# Mutating a minibinder against a flavin reductase like domain-containing protein

Target, a flavin reductase like domain-containing protein: MRRVLGQYATGVCAVSTRVDDAPDGVPRHDAIAVNSFTSVSLRPPLVSMCLRDDSAFLQRLYTAGVWGVSFLADDARPLLRVLTARSDTRPPVESEAAWATGPHTGCLLLTDGPGTLECALHLTQPIGDHVLVVGRVLGATYRDRDPLLFHRGGFTAVAAPA

Starting minibinder: GFDATVTVFGETRNVYILEKPLRGKGDEVVIVNIPGEKHPVIAYADKDATREEVVKAAAAAANQ

The two are predicted to dock like this:
Amino acid sequence: MRRVLGQYATGVCAVSTRVDDAPDGVPRHDAIAVNSFTSVSLRPPLVSMCLRDDSAFLQRLYTAGVWGVSFLADDARPLLRVLTARSDTRPPVESEAAWATGPHTGCLLLTDGPGTLECALHLTQPIGDHVLVVGRVLGATYRDRDPLLFHRGGFTAVAAPA
Amino acid sequence: GFDATVTVFGETRNVYILEKPLRGKGDEVVIVNIPGEKHPVIAYADKDATREEVVKAAAAAANQ
Repeated sequence: MRRVLGQYATGVCAVSTRVDDAPDGVPRHDAIAVNSFTSVSLRPPLVSMCLRDDSAFLQRLYTAGVWGVSFLADDARPLLRVLTARSDTRPPVESEAAWATGPHTGCLLLTDGPGTLECALHLTQPIGDHVLVVGRVLGATYRDRDPLLFHRGGFTAVAAPA
Repeated sequence: GFDATVTVFGETRNVYILEKPLRGKGDEVVIVNIPGEKHPVIAYADKDATREEVVKAAAAAANQ
């Protein structure tokens, strides 16, 4: 199954949420890389992703109620290495990208990629070993940038026109 | 957040409710934590909803 699914090319997202239950009361953020992002509906504007049911990010999302989505640009491999590193050895996510907080959610959004969304929880559905997370879109931005692609277990980019 | 009591499919349940206002919107996310459940139920209420109205929205979402 995994080899077959790898043939289906996807974009890659950084998804972010607030850490609202920090014991010192200092605002913190969490971010992970996701390639399960899908548009669900235009009216109302809904999107989805699937997260492992044991994800620490998912528990933080359940407390914050909101998240950010940032589509990765084709030059985002250094950031991707940070987002996929082990949490105990992970350098700061700011070291490889410029972030800003979103006006609706306060979640981190990438400022120079091809697009961002801010989302509020709409529903969650446990399915197998994952949770389907559906979000209501609160705001969106667009930039004319080429995306990072995930295909055949590797990262690639859109080819330049001939 | 706050504790409340809701009826879910005829059974009385204690729940813990978090309210998350949405900036630039007229409503809020209502996150309903039910003891013994791994995943919350999601409801919505107006930003100016009373606690009783929030609990009613939570109960409606939990009974779906």

All structures and binding outcomes here are computed predictions, with no affinity measurements behind them.

## 1. K20R+G26D+E28Q

K20R+G26D+E28Q outperforms the starting design in silico and becomes the running best. Lys20, on the binder's second strand, forms a salt bridge with target Asp20 but also sits near the positive charge of target Arg18. Arginine gives up both interactions while keeping the hydrogen bond to the target's Thr63 backbone and the contact with Ala64.

Binder positions 26 and 28 make no lasting contact before or after, and binder Tyr44 loses its packing against target Leu121. Relief of charge repulsion may help, but the contacts offer no clear explanation, and no single mutation can take the credit. All three carry forward.

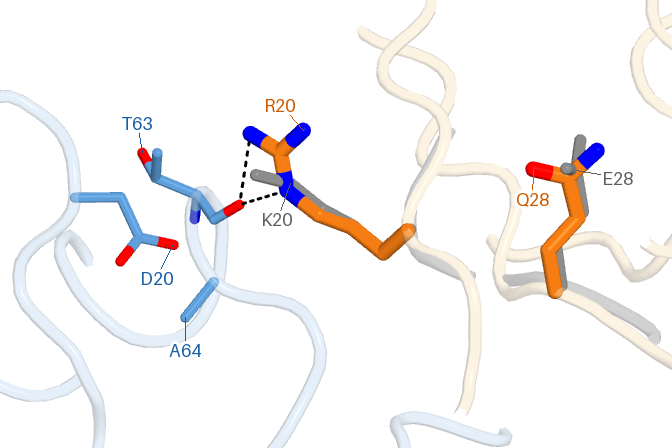
K20R and E28Q with target Asp20, Thr63 and Ala64, showing old side chains in gray, new ones in orange and target residues in blue. Throughout, dashed lines are the polar contacts of just the one model drawn; the text goes by what most predictions agree on, which may be fewer bonds.

## 2. L22Y

With L22Y, the mutant is level with the running best in silico. Leu22 sits in a binder loop and rests against target Ala120 and Leu138, and tyrosine covers the same hydrophobic patch. Elsewhere, binder Val29 settles against target Gly65 and binder Tyr44 regains its packing with target Leu121, to no evident benefit. The site seems to have room for a ring without rewarding one, and Leu22 stays.

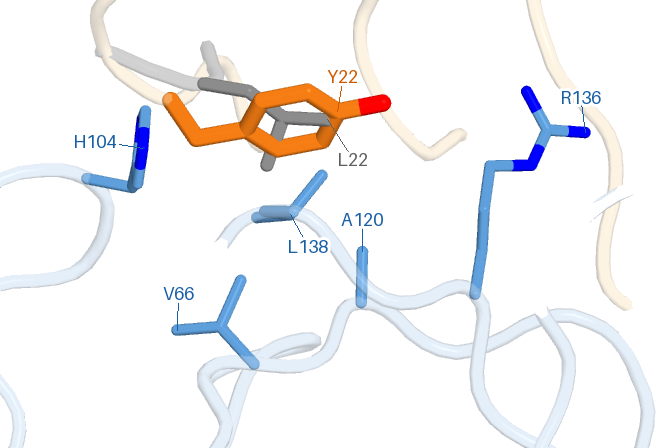
L22Y beside target Val66, His104, Ala120, Arg136 and Leu138.

## 3. L18Y+P40M+I42S

The L18Y+P40M+I42S mutant underperforms the running best in silico by a wide margin. Beforehand, binder Leu18 grazes target Tyr62 and Thr63, binder Pro40 leans on that same tyrosine, and Ile42, on the binder's fourth strand, lies against target Leu121 and His122. The mutant cannot be placed reliably, so its contacts are unknown. Serine would remove much of the nonpolar surface at position 42 and methionine could loosen the loop at 40, but the effects cannot be separated.

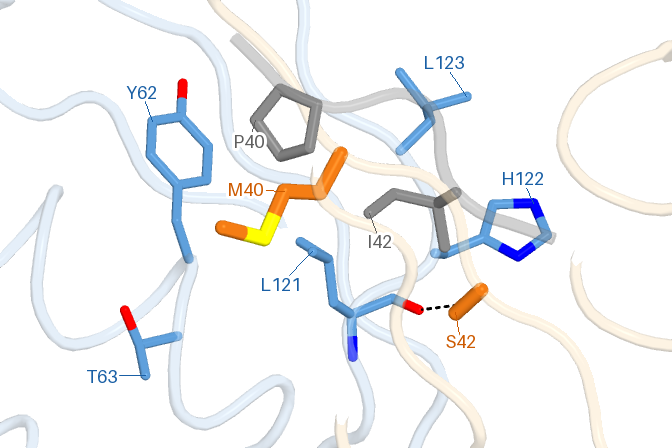
P40M and I42S with target Tyr62, Thr63, Leu121, His122 and Leu123.

## 4. I42L

On its own, I42L underperforms the running best in silico. The binder's isoleucine touches target Leu121 and His122, whereas leucine keeps Leu121 and trades His122 for Leu123. The two side chains are equal in size and similarly hydrophobic, so shape is the likely issue. Isoleucine branches at its beta carbon, which generally suits a strand and may fit this surface better.

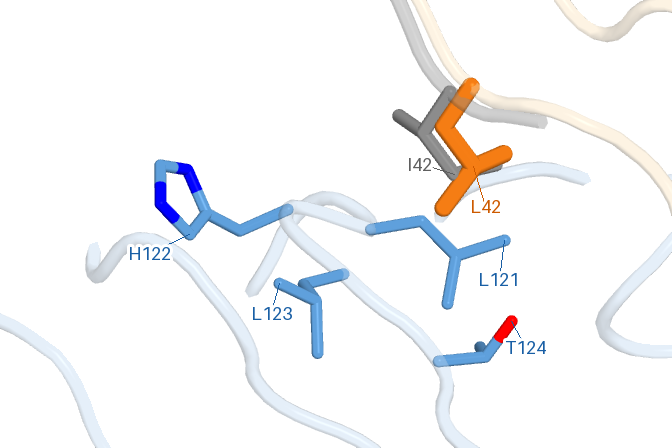
I42L against the target stretch from Leu121 to Thr124.

## 5. L18F+R23E+I42T

Combining L18F+R23E+I42T gives a mutant that greatly underperforms the running best in silico. Arg23, in a binder loop, lies along target Pro103 and His104 and hydrogen-bonds to His104 through its own backbone. It is also near target Arg18, so reversing its charge might look attractive, yet no dependable binding mode emerges. Threonine at binder position 42 keeps the beta branch but brings a hydroxyl into a largely nonpolar contact. That, the glutamate or the bulkier Phe18 could be responsible.

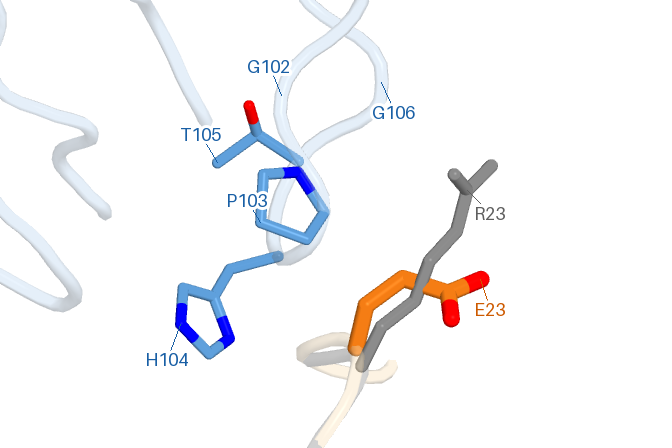
R23E laid onto the earlier design's pose, next to the target loop from Gly102 to Gly106.

## 6. L18G+R23M+Y44L

In silico, L18G+R23M+Y44L heavily underperforms the running best. Binder Met23 touches target His104 and Thr105, but the backbone hydrogen bonds to His104 are gone. On the binder's fourth strand, Tyr44 hydrogen-bonds to the target's Leu121 backbone and rests against Arg136; leucine does neither and only brushes Leu121 and His122.

Binder Gly18 has no persistent contact and may destabilize its strand. Binder His39 picks up target Asp53 and Val131, which suggests a shifted binder whose new contacts do not make up for the lost ones.

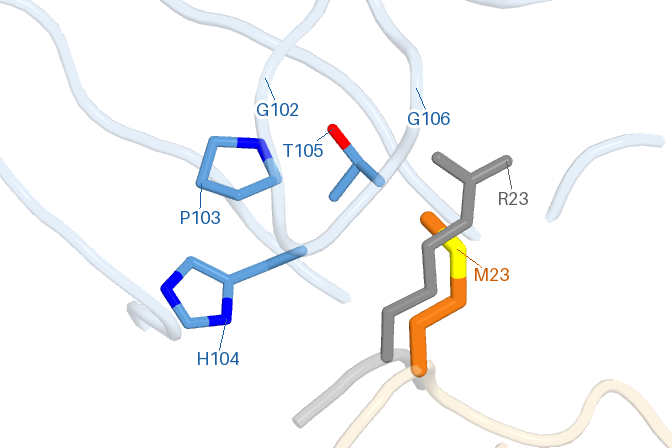
R23M with the target loop around Pro103, His104 and Thr105.

## 7. L22V+K38Q+Y44D

L22V+K38Q+Y44D underperforms the running best in silico, and the gap is large. No trustworthy complex is predicted, so only the old contacts guide us. Valine shortens the binder side chain that reaches target Ala120 and Leu138. Aspartate at 44 could in principle pair with target Arg136, but it lacks the tyrosine's ring and its reach toward the Leu121 backbone. Binder Lys38 only skims target Tyr62, making its replacement a less obvious suspect.

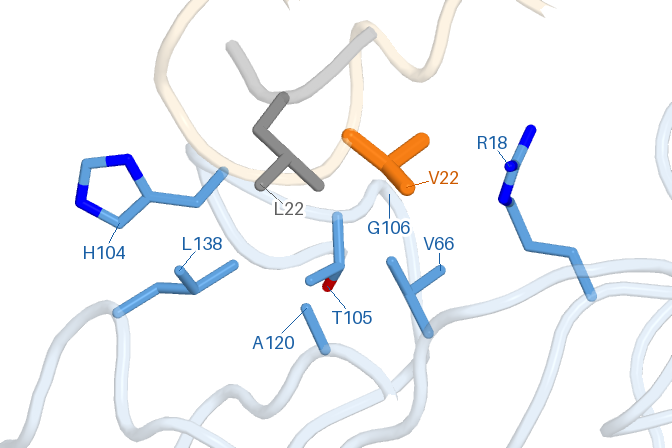
L22V superimposed on the earlier design's pose, among target residues including Val66, His104, Ala120 and Leu138.

## 8. I31R+I42T+Y44F

The mutant carrying I31R+I42T+Y44F severely underperforms the running best in silico. Ile31, on the binder's third strand, lightly touches the target from Tyr62 to Gly65, where a long, charged arginine may be hard to accommodate. Phenylalanine at 44 keeps the ring but drops the hydroxyl, the likely hydrogen-bond donor to target Leu121, and threonine again makes position 42 more polar. With no reliable placement of the mutant, all of these remain possible causes.

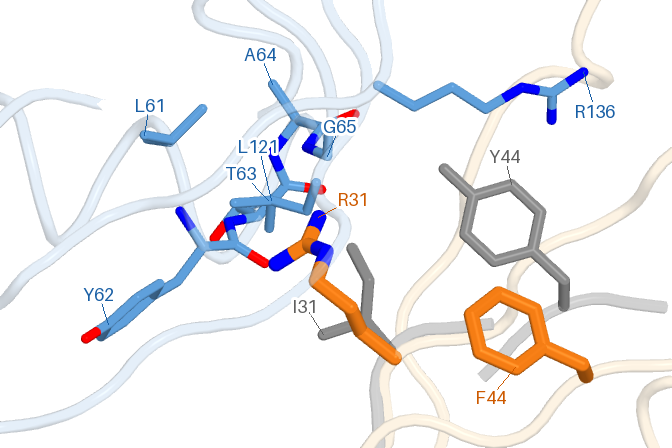
Y44F and I31R on the earlier design's pose, with target Leu61 to Gly65, Leu121 and Arg136.

## 9. P40L

P40L alone underperforms the running best by a long way in silico. The binder's proline sits against target Tyr62, and with leucine there is no convincing docked arrangement. Proline often pairs well with aromatic rings and also restrains its own backbone, so it may both supply a contact and shape the loop carrying binder His39. Hydrophobicity alone appears insufficient here.

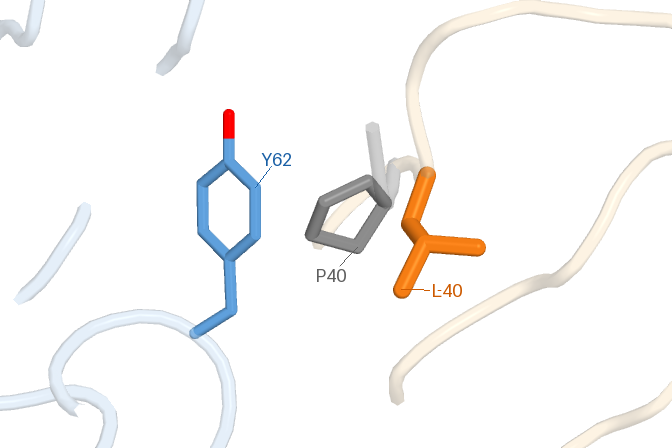
P40L overlaid on the earlier design's pose beside target Tyr62.

## 10. L22A

With L22A, the design drastically underperforms the running best in silico. Binder Leu22 covers target Ala120 and Leu138, and the alanine mutant has no well-defined position on the target. A methyl group is probably too short to reach this patch. Since tyrosine is tolerated, the position seems to need enough nonpolar bulk more than one exact shape.

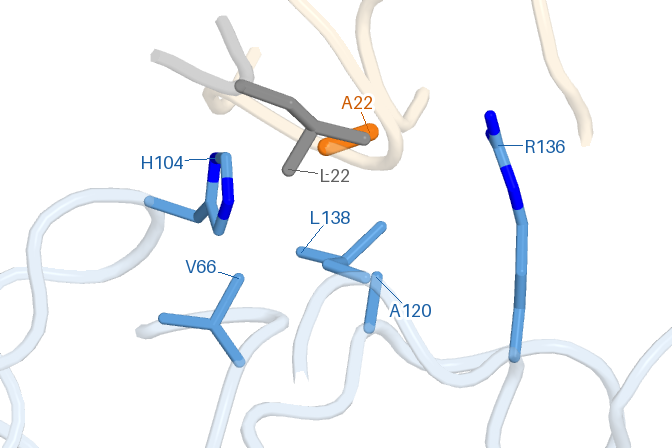
L22A placed on the earlier design's pose, with target Val66, His104, Ala120, Arg136 and Leu138.

## 11. G24P

The G24P mutant underperforms the running best in silico by a large margin. Gly24, in a binder loop, hardly meets target His104, and proline makes fuller contact with it. However, neighboring binder Lys25 loses its hydrogen bond to the backbone of target Leu138. Glycine allows backbone angles that proline cannot adopt, so the added contact may come at the price of a distorted loop.

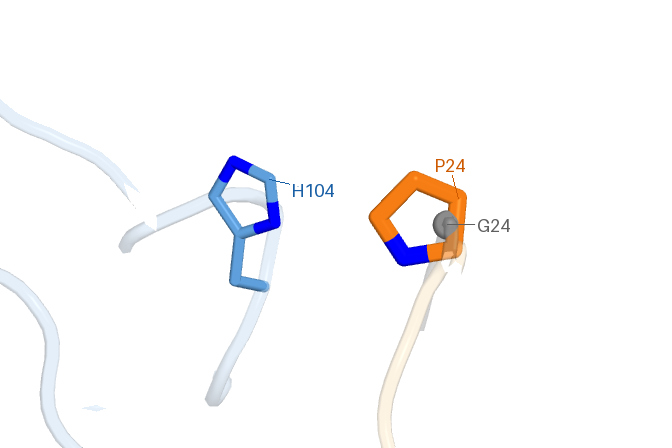
G24P next to target His104.

## 12. D27E+V29A+Y44D

In silico, D27E+V29A+Y44D greatly underperforms the running best. On the binder's third strand, Asp27 forms a salt bridge with target Arg136, while Val29 brushes target Gly65, Ala120 and Leu121. The mutant's placement is too uncertain to read new contacts from. Glutamate could alter the salt bridge geometry, alanine removes nonpolar surface, and Asp44 replaces the aromatic ring with another negative charge, so any of them may contribute.

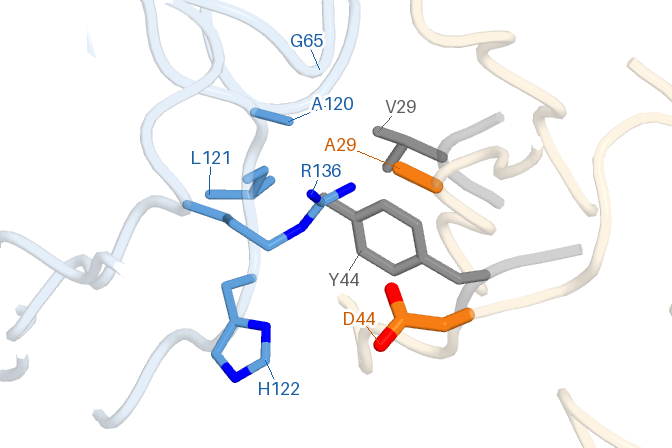
Y44D and V29A with target Gly65, Ala120, Leu121, His122 and Arg136.

## 13. L22A+K38R+P40D

Together, L22A+K38R+P40D heavily underperform the running best in silico. No credible binding mode remains, which is unsurprising given that L22A has that effect alone. Aspartate also removes the binder proline that meets target Tyr62, while arginine preserves the charge of peripheral Lys38. This mutant says little about either of those mutations individually.

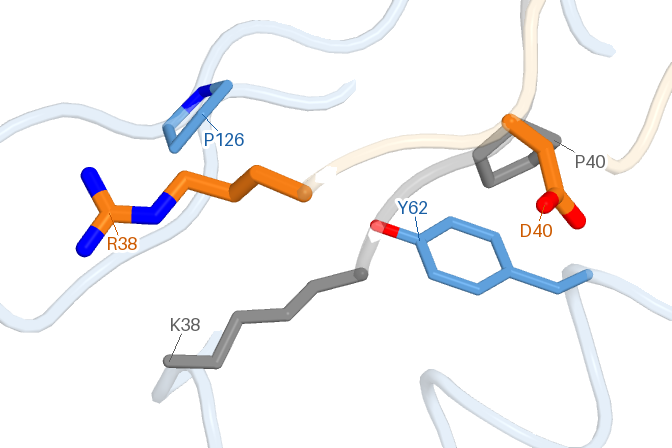
P40D and K38R mapped onto the earlier design's pose near target Tyr62 and Pro126.

## 14. K25F

K25F outperforms the running best in silico and is carried forward. In its binder loop, Lys25 touches target Leu138 and hydrogen-bonds to that residue's backbone. Phenylalanine gives up the bond but keeps the packing and extends it to target His104 and Arg136. An aromatic ring can lie against leucine, histidine and the flat end of arginine alike, so the broader contact plausibly outweighs the lost hydrogen bond.

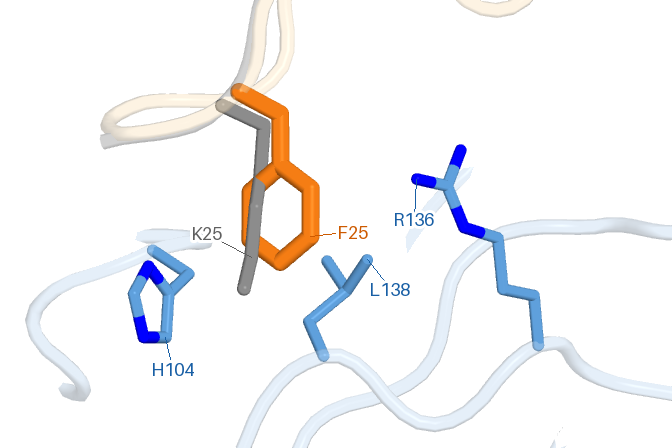
K25F among target His104, Arg136 and Leu138.

## 15. L18S

L18S performs about as well in silico as the running best, which now includes Phe25. Leu18, on the binder's second strand, makes only glancing contact with target Tyr62 and Thr63, and serine makes none that persists. The leucine is retained but seems to contribute little. This shifts suspicion toward the accompanying mutations in earlier mutants altered at 18, although it does not show that glycine or an aromatic residue is harmless.

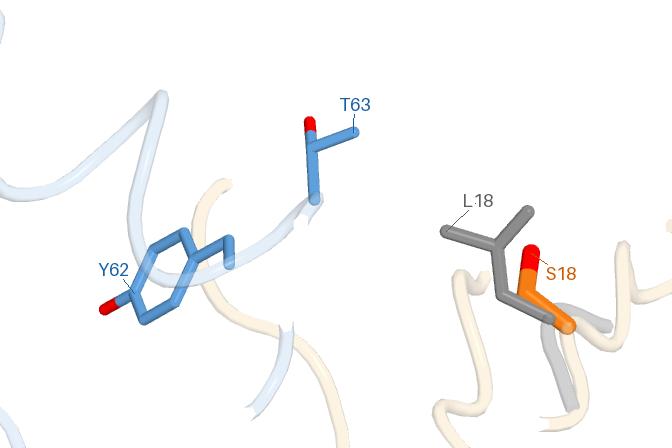
L18S near target Tyr62 and Thr63.

## 16. R23V+H39R+Y44W

The R23V+H39R+Y44W mutant severely underperforms the running best in silico. Binder His39 hydrogen-bonds to target Tyr62 and nestles against it and Pro126, a fit that flexible arginine may not reproduce. Valine at 23 could disturb the backbone bonds to target His104, and tryptophan at 44 is bulkier than tyrosine and lacks its hydroxyl. The predicted complex is too uncertain to tell these possibilities apart.

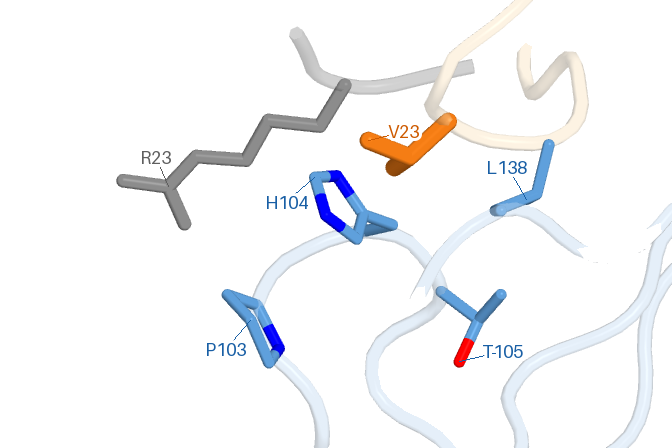
R23V set on the earlier design's pose, with target Pro103, His104, Thr105 and Leu138.

## The resulting design and what the target wants

The best design overall carries K20R+K25F+G26D+E28Q. It far outperforms the starting design in silico, and its interface is predicted with confidence.

Final sequence: GFDATVTVFGETRNVYILERPLRGFDDQVVIVNIPGEKHPVIAYADKDATREEVVKAAAAAANQ

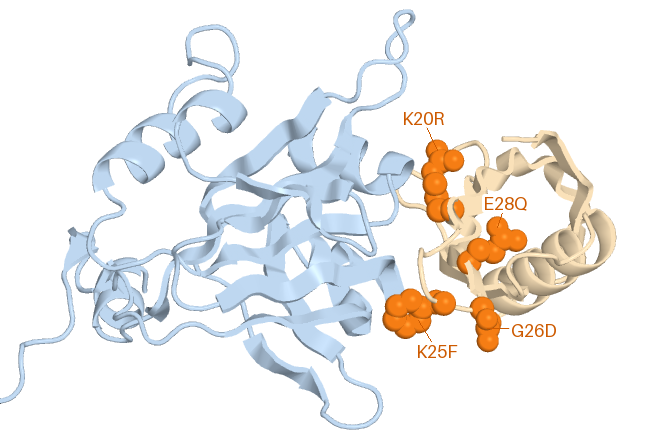
The whole final complex, with the target in pale blue, the binder in pale orange and side chains that differ from the start as orange spheres.

The predictions favor a binder that covers the target's Ala120 and Leu138 with a substantial side chain at position 22, either leucine or tyrosine, and places phenylalanine at 25 against target His104, Arg136 and Leu138. Between them, they favor glycine over proline at 24, in a loop where the Arg23 backbone hydrogen-bonds to target His104.

Around target Tyr62, the favored arrangement is binder His39 with Pro40. Along the target strand from Leu121 to Leu123, it is beta-branched, nonpolar Ile42 with aromatic, hydrogen-bonding Tyr44. Binder Asp27 pairs with target Arg136, and binder Arg20 reaches the backbone of target Thr63. Positions 20, 23, 27, 39 and 44 change only in combinations, so their individual preferences are less certain, while position 18 accepts serine.

The predictions argue against trimming position 22 to alanine, putting proline at 24, replacing Pro40 or altering several interface residues at once. Even exchanging Ile42 for leucine carries a predicted cost, which suggests that this surface selects for side-chain shape as well as hydrophobicity.